The binder covers a largely hydrophobic patch of strands and adjoining loops on the Rieske domain of chloroplastic choline monooxygenase from Arabidopsis thaliana. It is a 67-residue minibinder that lays two helices across this surface. All structures and outcomes here come from prediction rather than measurement, and real binding may differ.

Target sequence: WQAVGYSDQIKESRDFFTGRLGDVDFVVCRDENGKIHAFHNVCSHHASILASGNGRKSCFVCLYHGWTYSLSGSLVKATRMSGIQNFSLSEMGLKPLRVAVWGPFVLL

Starting binder sequence: GGEEVREFLEMFMEVFMSFMRMGRRELKESARKSGEAYRRVERRFRRDYREMMRQFMKDLREILRRQ

The two are predicted to dock like this:
Amino acid sequence: WQAVGYSDQIKESRDFFTGRLGDVDFVVCRDENGKIHAFHNVCSHHASILASGNGRKSCFVCLYHGWTYSLSGSLVKATRMSGIQNFSLSEMGLKPLRVAVWGPFVLL
Amino acid sequence: GGEEVREFLEMFMEVFMSFMRMGRRELKESARKSGEAYRRVERRFRRDYREMMRQFMKDLREILRRQ
């Protein structure tokens, strides 16, 4: 486990922060239900960086084609899927990372 | 035996080292800005250090109570 941030950076629902641990770009957020999530900070469509900085958002939107992810990591809006058949939106969500809050820290 | 204690201590050592790395970097960066920025970061670092140690002792006592 590594400390990557502070718990007060995600004190309220929709708070998020980003960073890098080794070669892994991550995003950490608190969802609308108050649950804490971490993901690889990579859009599933084009492997671009999904979010930057820290702040508050209701969802994450990839800038390339507008693929939109919930704060729990689910793909909720997808575009430009020509030639894609029989795929599941639940399989195209953000790739999760383990996350914990311990004392004043967020750990990955 | 003491497997739960050992695992907890290993986790803590990793967290402690990563906290010290973050704090050193933030203090260095703040010192380049101003003395006031440095003092704000230093106070936050000391506060987080105390909270970290408080949480450590609380969790260690709980693990030992269950042994």

In the starting model, the binder's first helix runs over target W1 through V4 and Y6, along with W102, F105 and L107. The second helix covers target W102 through F105 and reaches Y6 and D8. Each step is compared with the baseline, meaning the best design so far.

Step 1 is M11→L, which ranks worse. The binder's methionine, on the first helix, rests against target W1 and W102. With leucine, the model cannot place the binder reliably. Leucine is also hydrophobic, but it is shorter and branched, and may not reach both tryptophans as well. M11 stays.

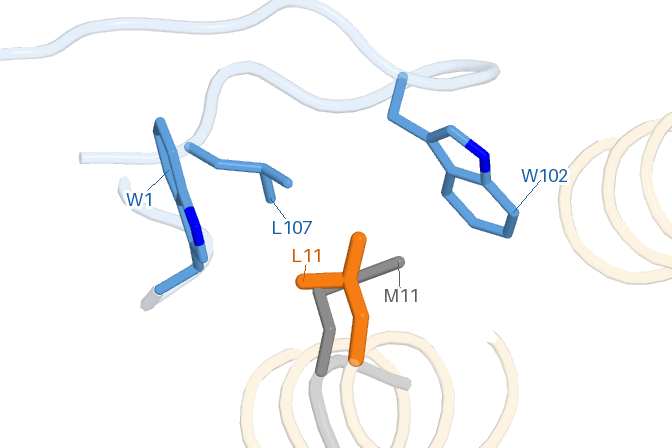
M11→L, with the old side chain in gray, the new one in orange, and target W1, W102 and L107 in blue. Here and below, any dashes link polar atoms that lie close in one sampled model; a bond that most other predictions lack is treated as absent in the text.

Step 2, S18→Q, leaves computed binding about level. This first-helix serine lies against target Q2 and A3 and hydrogen bonds to the A3 backbone. Glutamine keeps both interactions with A3 but not the contact with Q2. Elsewhere, binder E14 and R21 lose their hydrogen bonds to the target and M22 leaves target A3, while E51 picks up target G103. The rearrangement brings no net gain, so serine is retained.

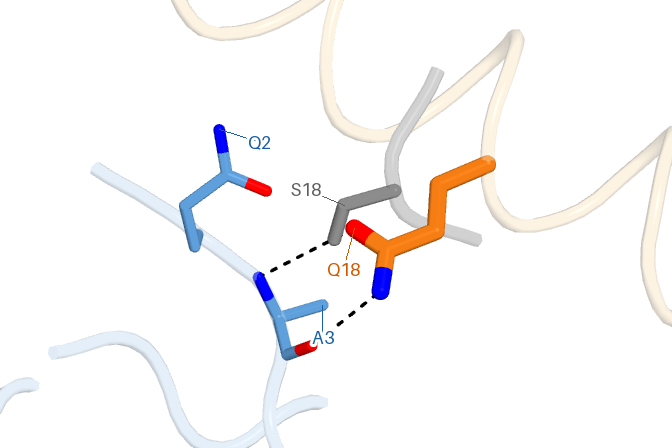
S18→Q beside target Q2 and A3.

In step 3, M11→I is predicted to bind more weakly. Methionine's packing on target W1 and W102 gives way to an uncertain binding arrangement. Isoleucine branches next to the backbone and, like leucine, has less reach, which suggests that hydrophobic character alone is not enough here. The replacement is dropped.

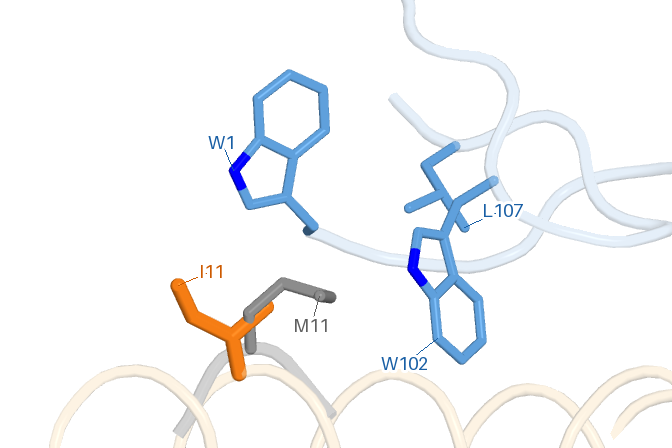
M11→I with target W1, W102 and L107.

Step 4 makes E14→F and is expected to hurt. The glutamate, on the first helix, hydrogen bonds to the backbone of target W1. Phenylalanine cannot make that bond and puts a bulky nonpolar ring in a polar position. The resulting complex is too uncertain to show which change matters, and the baseline stands.

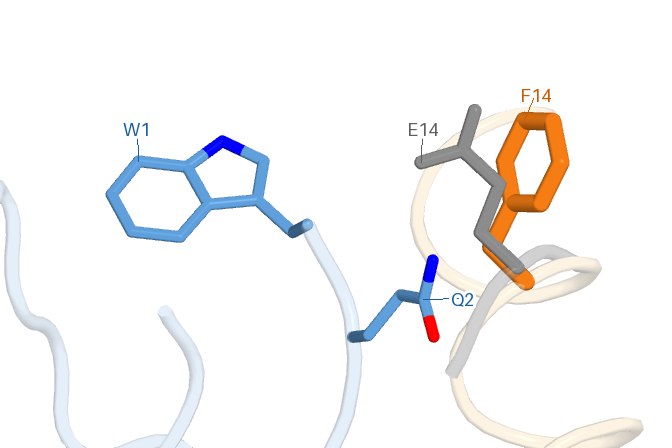
E14→F near target W1 and Q2.

With R21→N in step 5, the design ranks about the same. Arginine extends from the first helix to hydrogen bond with target Q2, whereas the shorter asparagine finds no lasting partner. That bond appears to contribute little, perhaps because water can satisfy the same groups. R21 remains.

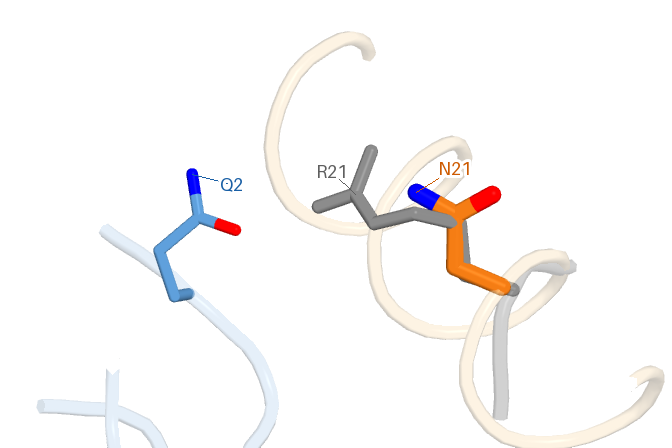
R21→N and target Q2.

Step 6 is D59→G, and computed binding goes down. The aspartate, on the second helix, hydrogen bonds to target W102; the glycine variant has no dependable docking position. Glycine removes the acceptor side chain and also tends to destabilize helices, so either effect could be responsible. Aspartate is kept.

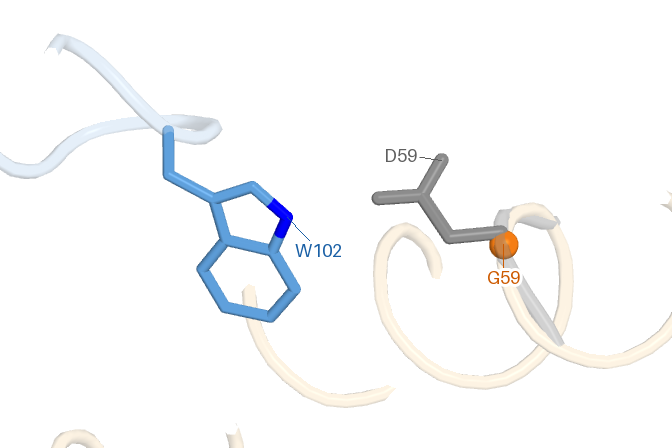
D59→G next to target W102.

Step 7, V15→F, is predicted to diminish binding. Valine sits on the first helix in the middle of the hydrophobic patch, touching target W102, F105 and L107. With phenylalanine, the model no longer settles on a clear complex. A plausible reading is that the space suits a compact side chain and a ring crowds it. V15 stays.

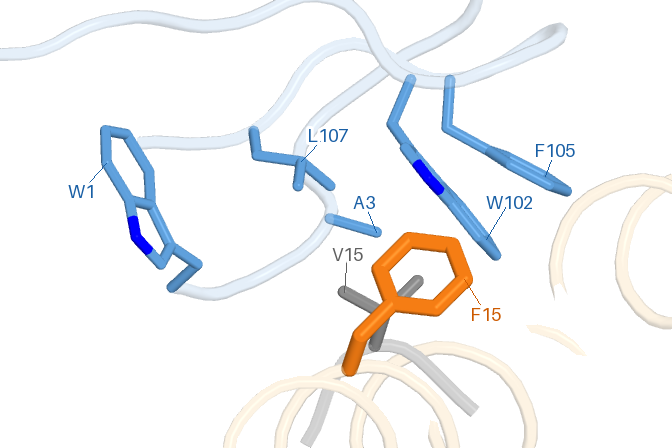
V15→F among target W1, A3, W102, F105 and L107.

In step 8, M11→F is predicted to bind far more tightly. Phenylalanine keeps methionine's contacts with target W1 and W102 and adds L107. Its broad, rigid ring is well suited to packing against tryptophans, and it probably fills space that methionine, leucine and isoleucine cover less well. This design becomes the baseline.

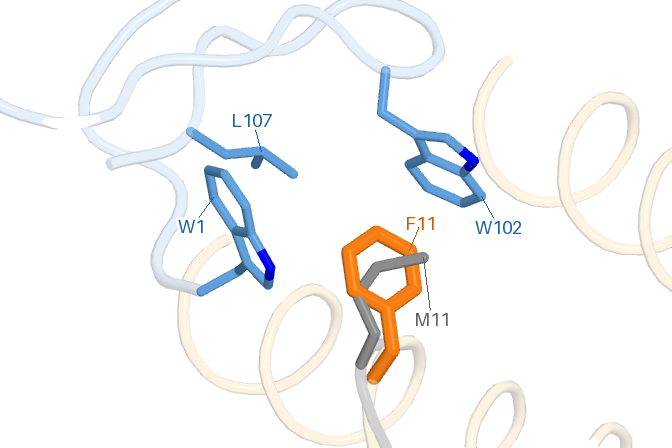
M11→F with target W1, W102 and L107.

Step 9 makes E14→D, which ranks better. The hydrogen bond from glutamate to the backbone of target W1 disappears, and the shorter aspartate only grazes W1 and Q2. These contacts do not explain the gain. They do show that the bond is dispensable in the model once the binder has F11. D14 is carried forward.

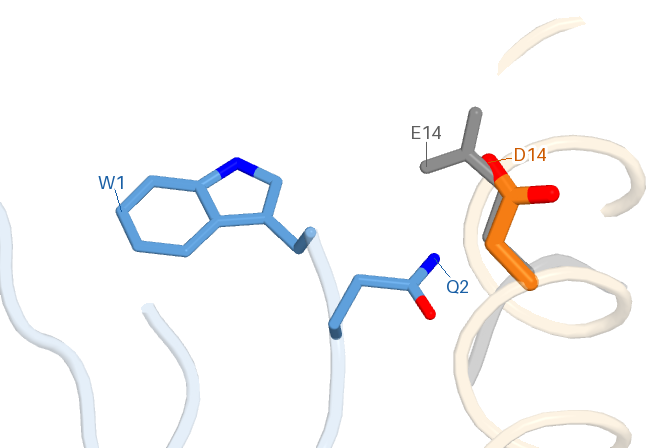
E14→D near target W1 and Q2.

Computed binding goes down in step 10, with F12→I. At this first-helix position both side chains lean on target W102, so the partner is unchanged. The difference may lie in the quality of the packing, since isoleucine offers less surface and no aromatic ring. F12 is retained.

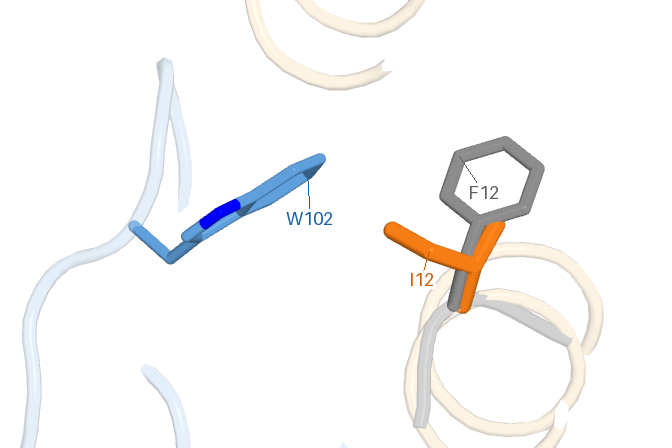
F12→I beside target W102.

Step 11, V15→W, ranks far worse. Where valine nestles among target W102, F105 and L107, tryptophan leaves the binder's placement unresolved. Together with the phenylalanine variant, this suggests a size limit: a large ring here may hold the helix away from the target. The baseline keeps valine.

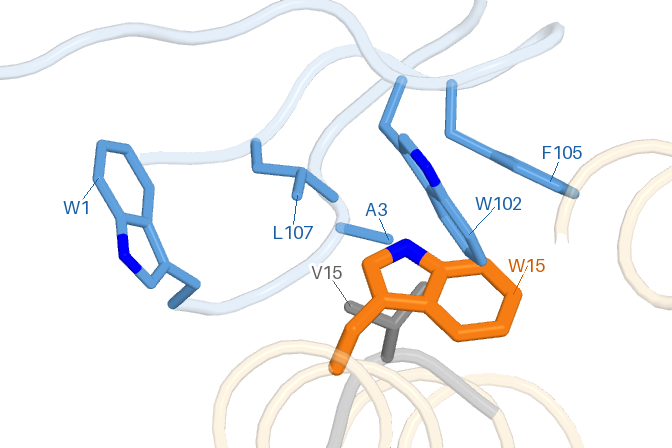
V15→W among target W1, A3, W102, F105 and L107.

Step 12 is Q55→R, with little expected effect. On the second helix, arginine lies along target W102 and G103 as glutamine does, although binder F56 loses touch with W102. The packing probably relies on the hydrocarbon portion that both side chains have, and the added charge brings no evident benefit. Q55 stays.

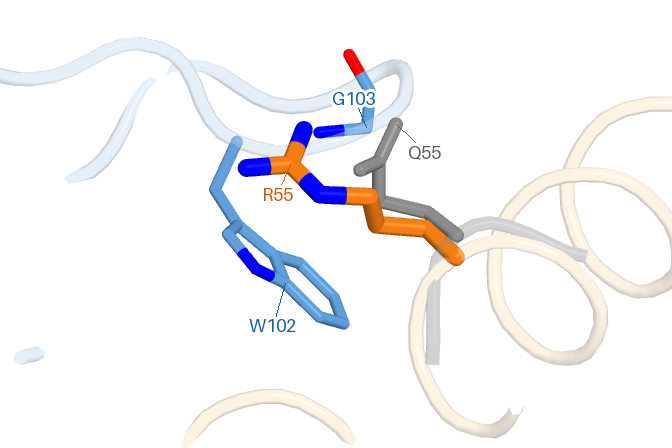
Q55→R alongside target W102 and G103.

In step 13, F19→L is predicted to diminish binding sharply. The first-helix phenylalanine presses against target F105, which leucine hardly reaches. The losses spread along the helix: binder V15 leaves target F105, M22 leaves target A3, and R21 no longer hydrogen bonds to target Q2. The ring seems to help seat its neighbors as well as making its own contact. The replacement is set aside.

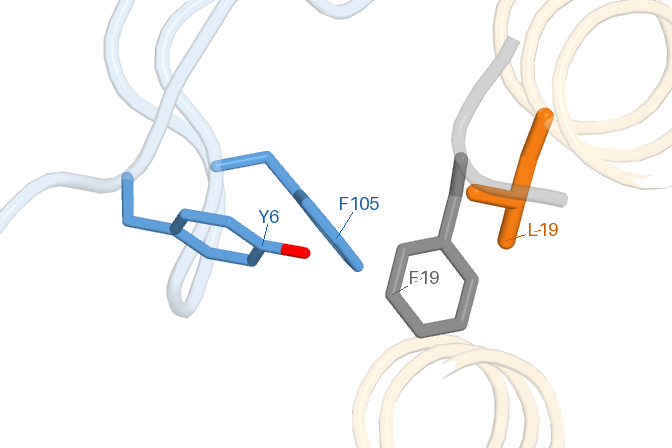
F19→L with target Y6 and F105.

Step 14, D48→A, is predicted to boost binding. Alanine keeps this second-helix position's contacts with target Y6 and P104, and binder M52 now reaches P104 too. The gain comes despite the loss of a hydrogen bond from binder E26 to target Y6 and a salt bridge from binder R47 to target D8. A carboxylate is costly to bury against tyrosine and proline rings, so a small, nonpolar, helix-favoring residue likely fits better. A48 joins F11 and D14 in the baseline.

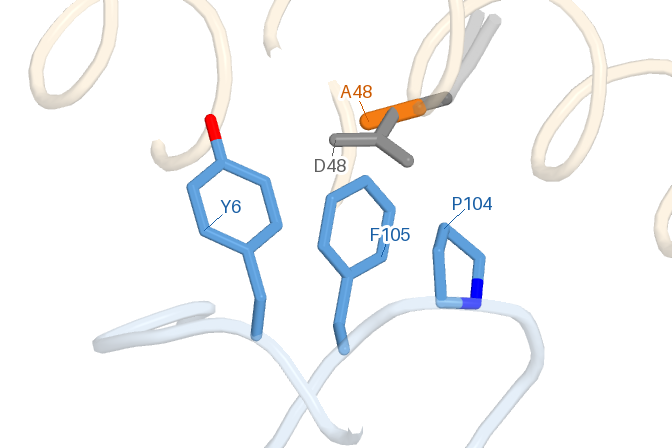
D48→A near target Y6, P104 and F105.

E26→T, in step 15, makes no clear difference to the ranking. In this baseline the first-helix glutamate only brushes target Y6, and threonine has no consistent contact with the target. Binder M22 also slips off target A3. There was apparently little to lose at this edge of the interface, and E26 remains.

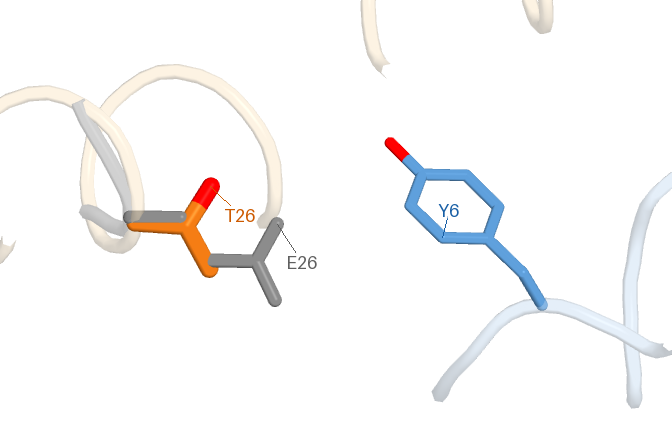
E26→T and target Y6.

Step 16 applies F19→L to the baseline containing A48, and computed binding falls steeply. Here phenylalanine touches both target Y6 and F105, while leucine keeps only F105. Binder V15 loses target F105, S18 loses its packing on target A3, and A48 trades target P104 for F105. A large penalty in both backgrounds supports the idea that the ring helps position the surrounding interface. F19 is kept.

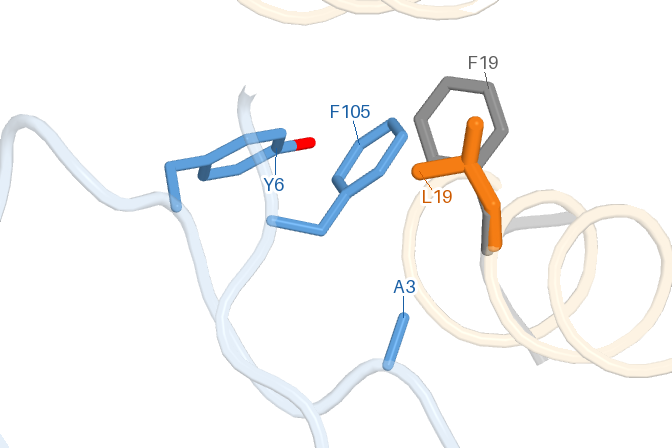
F19→L with target A3, Y6 and F105.

Step 17, F19→M, is expected to hurt. Methionine holds on to target F105 but gives up Y6. Binder M22 and A48 gain contact with F105, and E26 recovers its hydrogen bond to target Y6, yet V15 again leaves F105 and S18 loses its packing on target A3. The penalty is smaller than with leucine, possibly because a longer, flexible chain imitates the ring more closely. The baseline is unchanged.

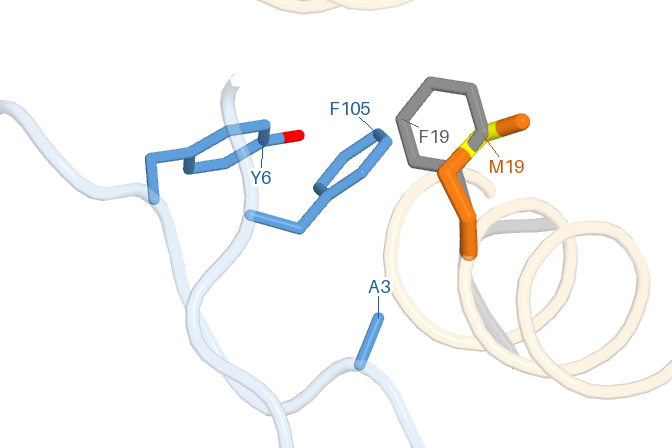
F19→M with target A3, Y6 and F105.

Step 18 makes Q55→I, and computed binding holds roughly steady. Isoleucine takes over glutamine's contacts with target W102 and G103, while binder M52 loses target P104. Neutral polar, charged and hydrophobic side chains all rank similarly here, which suggests that this contact is not chemically selective. Glutamine stays.

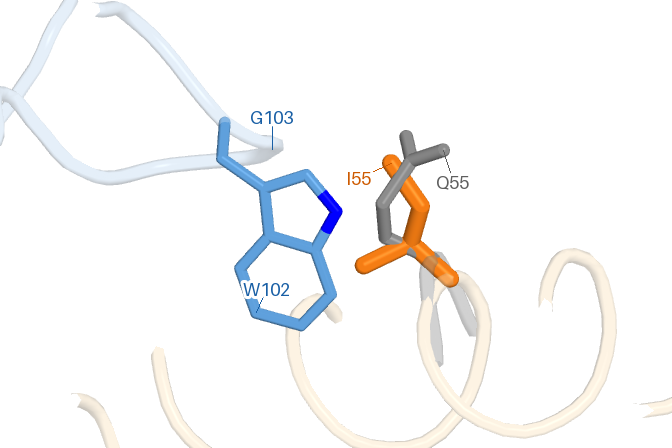
Q55→I alongside target W102 and G103.

The best design overall is M11→F + E14→D + D48→A. It ranks far better than the start, and its interface is modelled with confidence.

Final binder sequence: GGEEVREFLEFFMDVFMSFMRMGRRELKESARKSGEAYRRVERRFRRAYREMMRQFMKDLREILRRQ

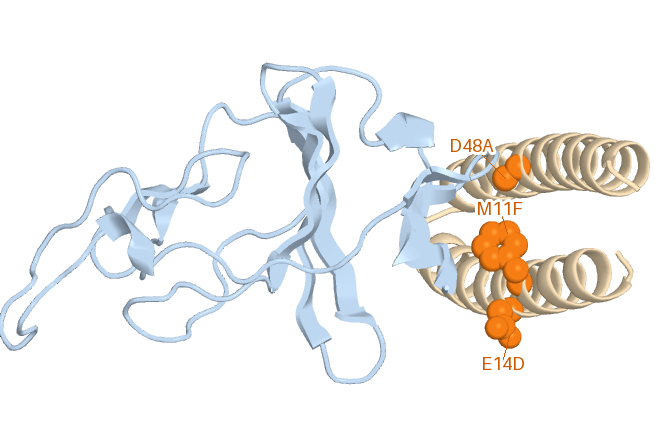
The whole final complex, with the target in pale blue, the binder in pale orange, and the side chains of M11→F + E14→D + D48→A as orange spheres.

The predictions favor a binder that covers target W1, Y6, W102, F105 and L107 with hydrophobic side chains of well-matched size. On the first helix, that means phenylalanine at 11, 12 and 19 around a compact valine at 15, with S18 bonding to the backbone of target A3 and M22 lying across target A3 through Y6. On the second helix, they favor a small nonpolar residue at 48 against target Y6 and P104, and aspartate over glycine at 59, where it hydrogen bonds to target W102. Binder F8 and M52 add packing and R44 forms a salt bridge with target D8, although these positions, like M22, were not varied.

At binder position 14 the short aspartate is preferred, for reasons the contacts leave open, while 18, 21, 26 and 55 tolerate the replacements tried. The changes to avoid, according to the predictions, are nonaromatic side chains at 11, 12 or 19, bulky rings at 14 or 15, and glycine at 59. Several polar contacts at the rim can be given up without a predicted loss of binding, so the fit of the hydrophobic center deserves priority.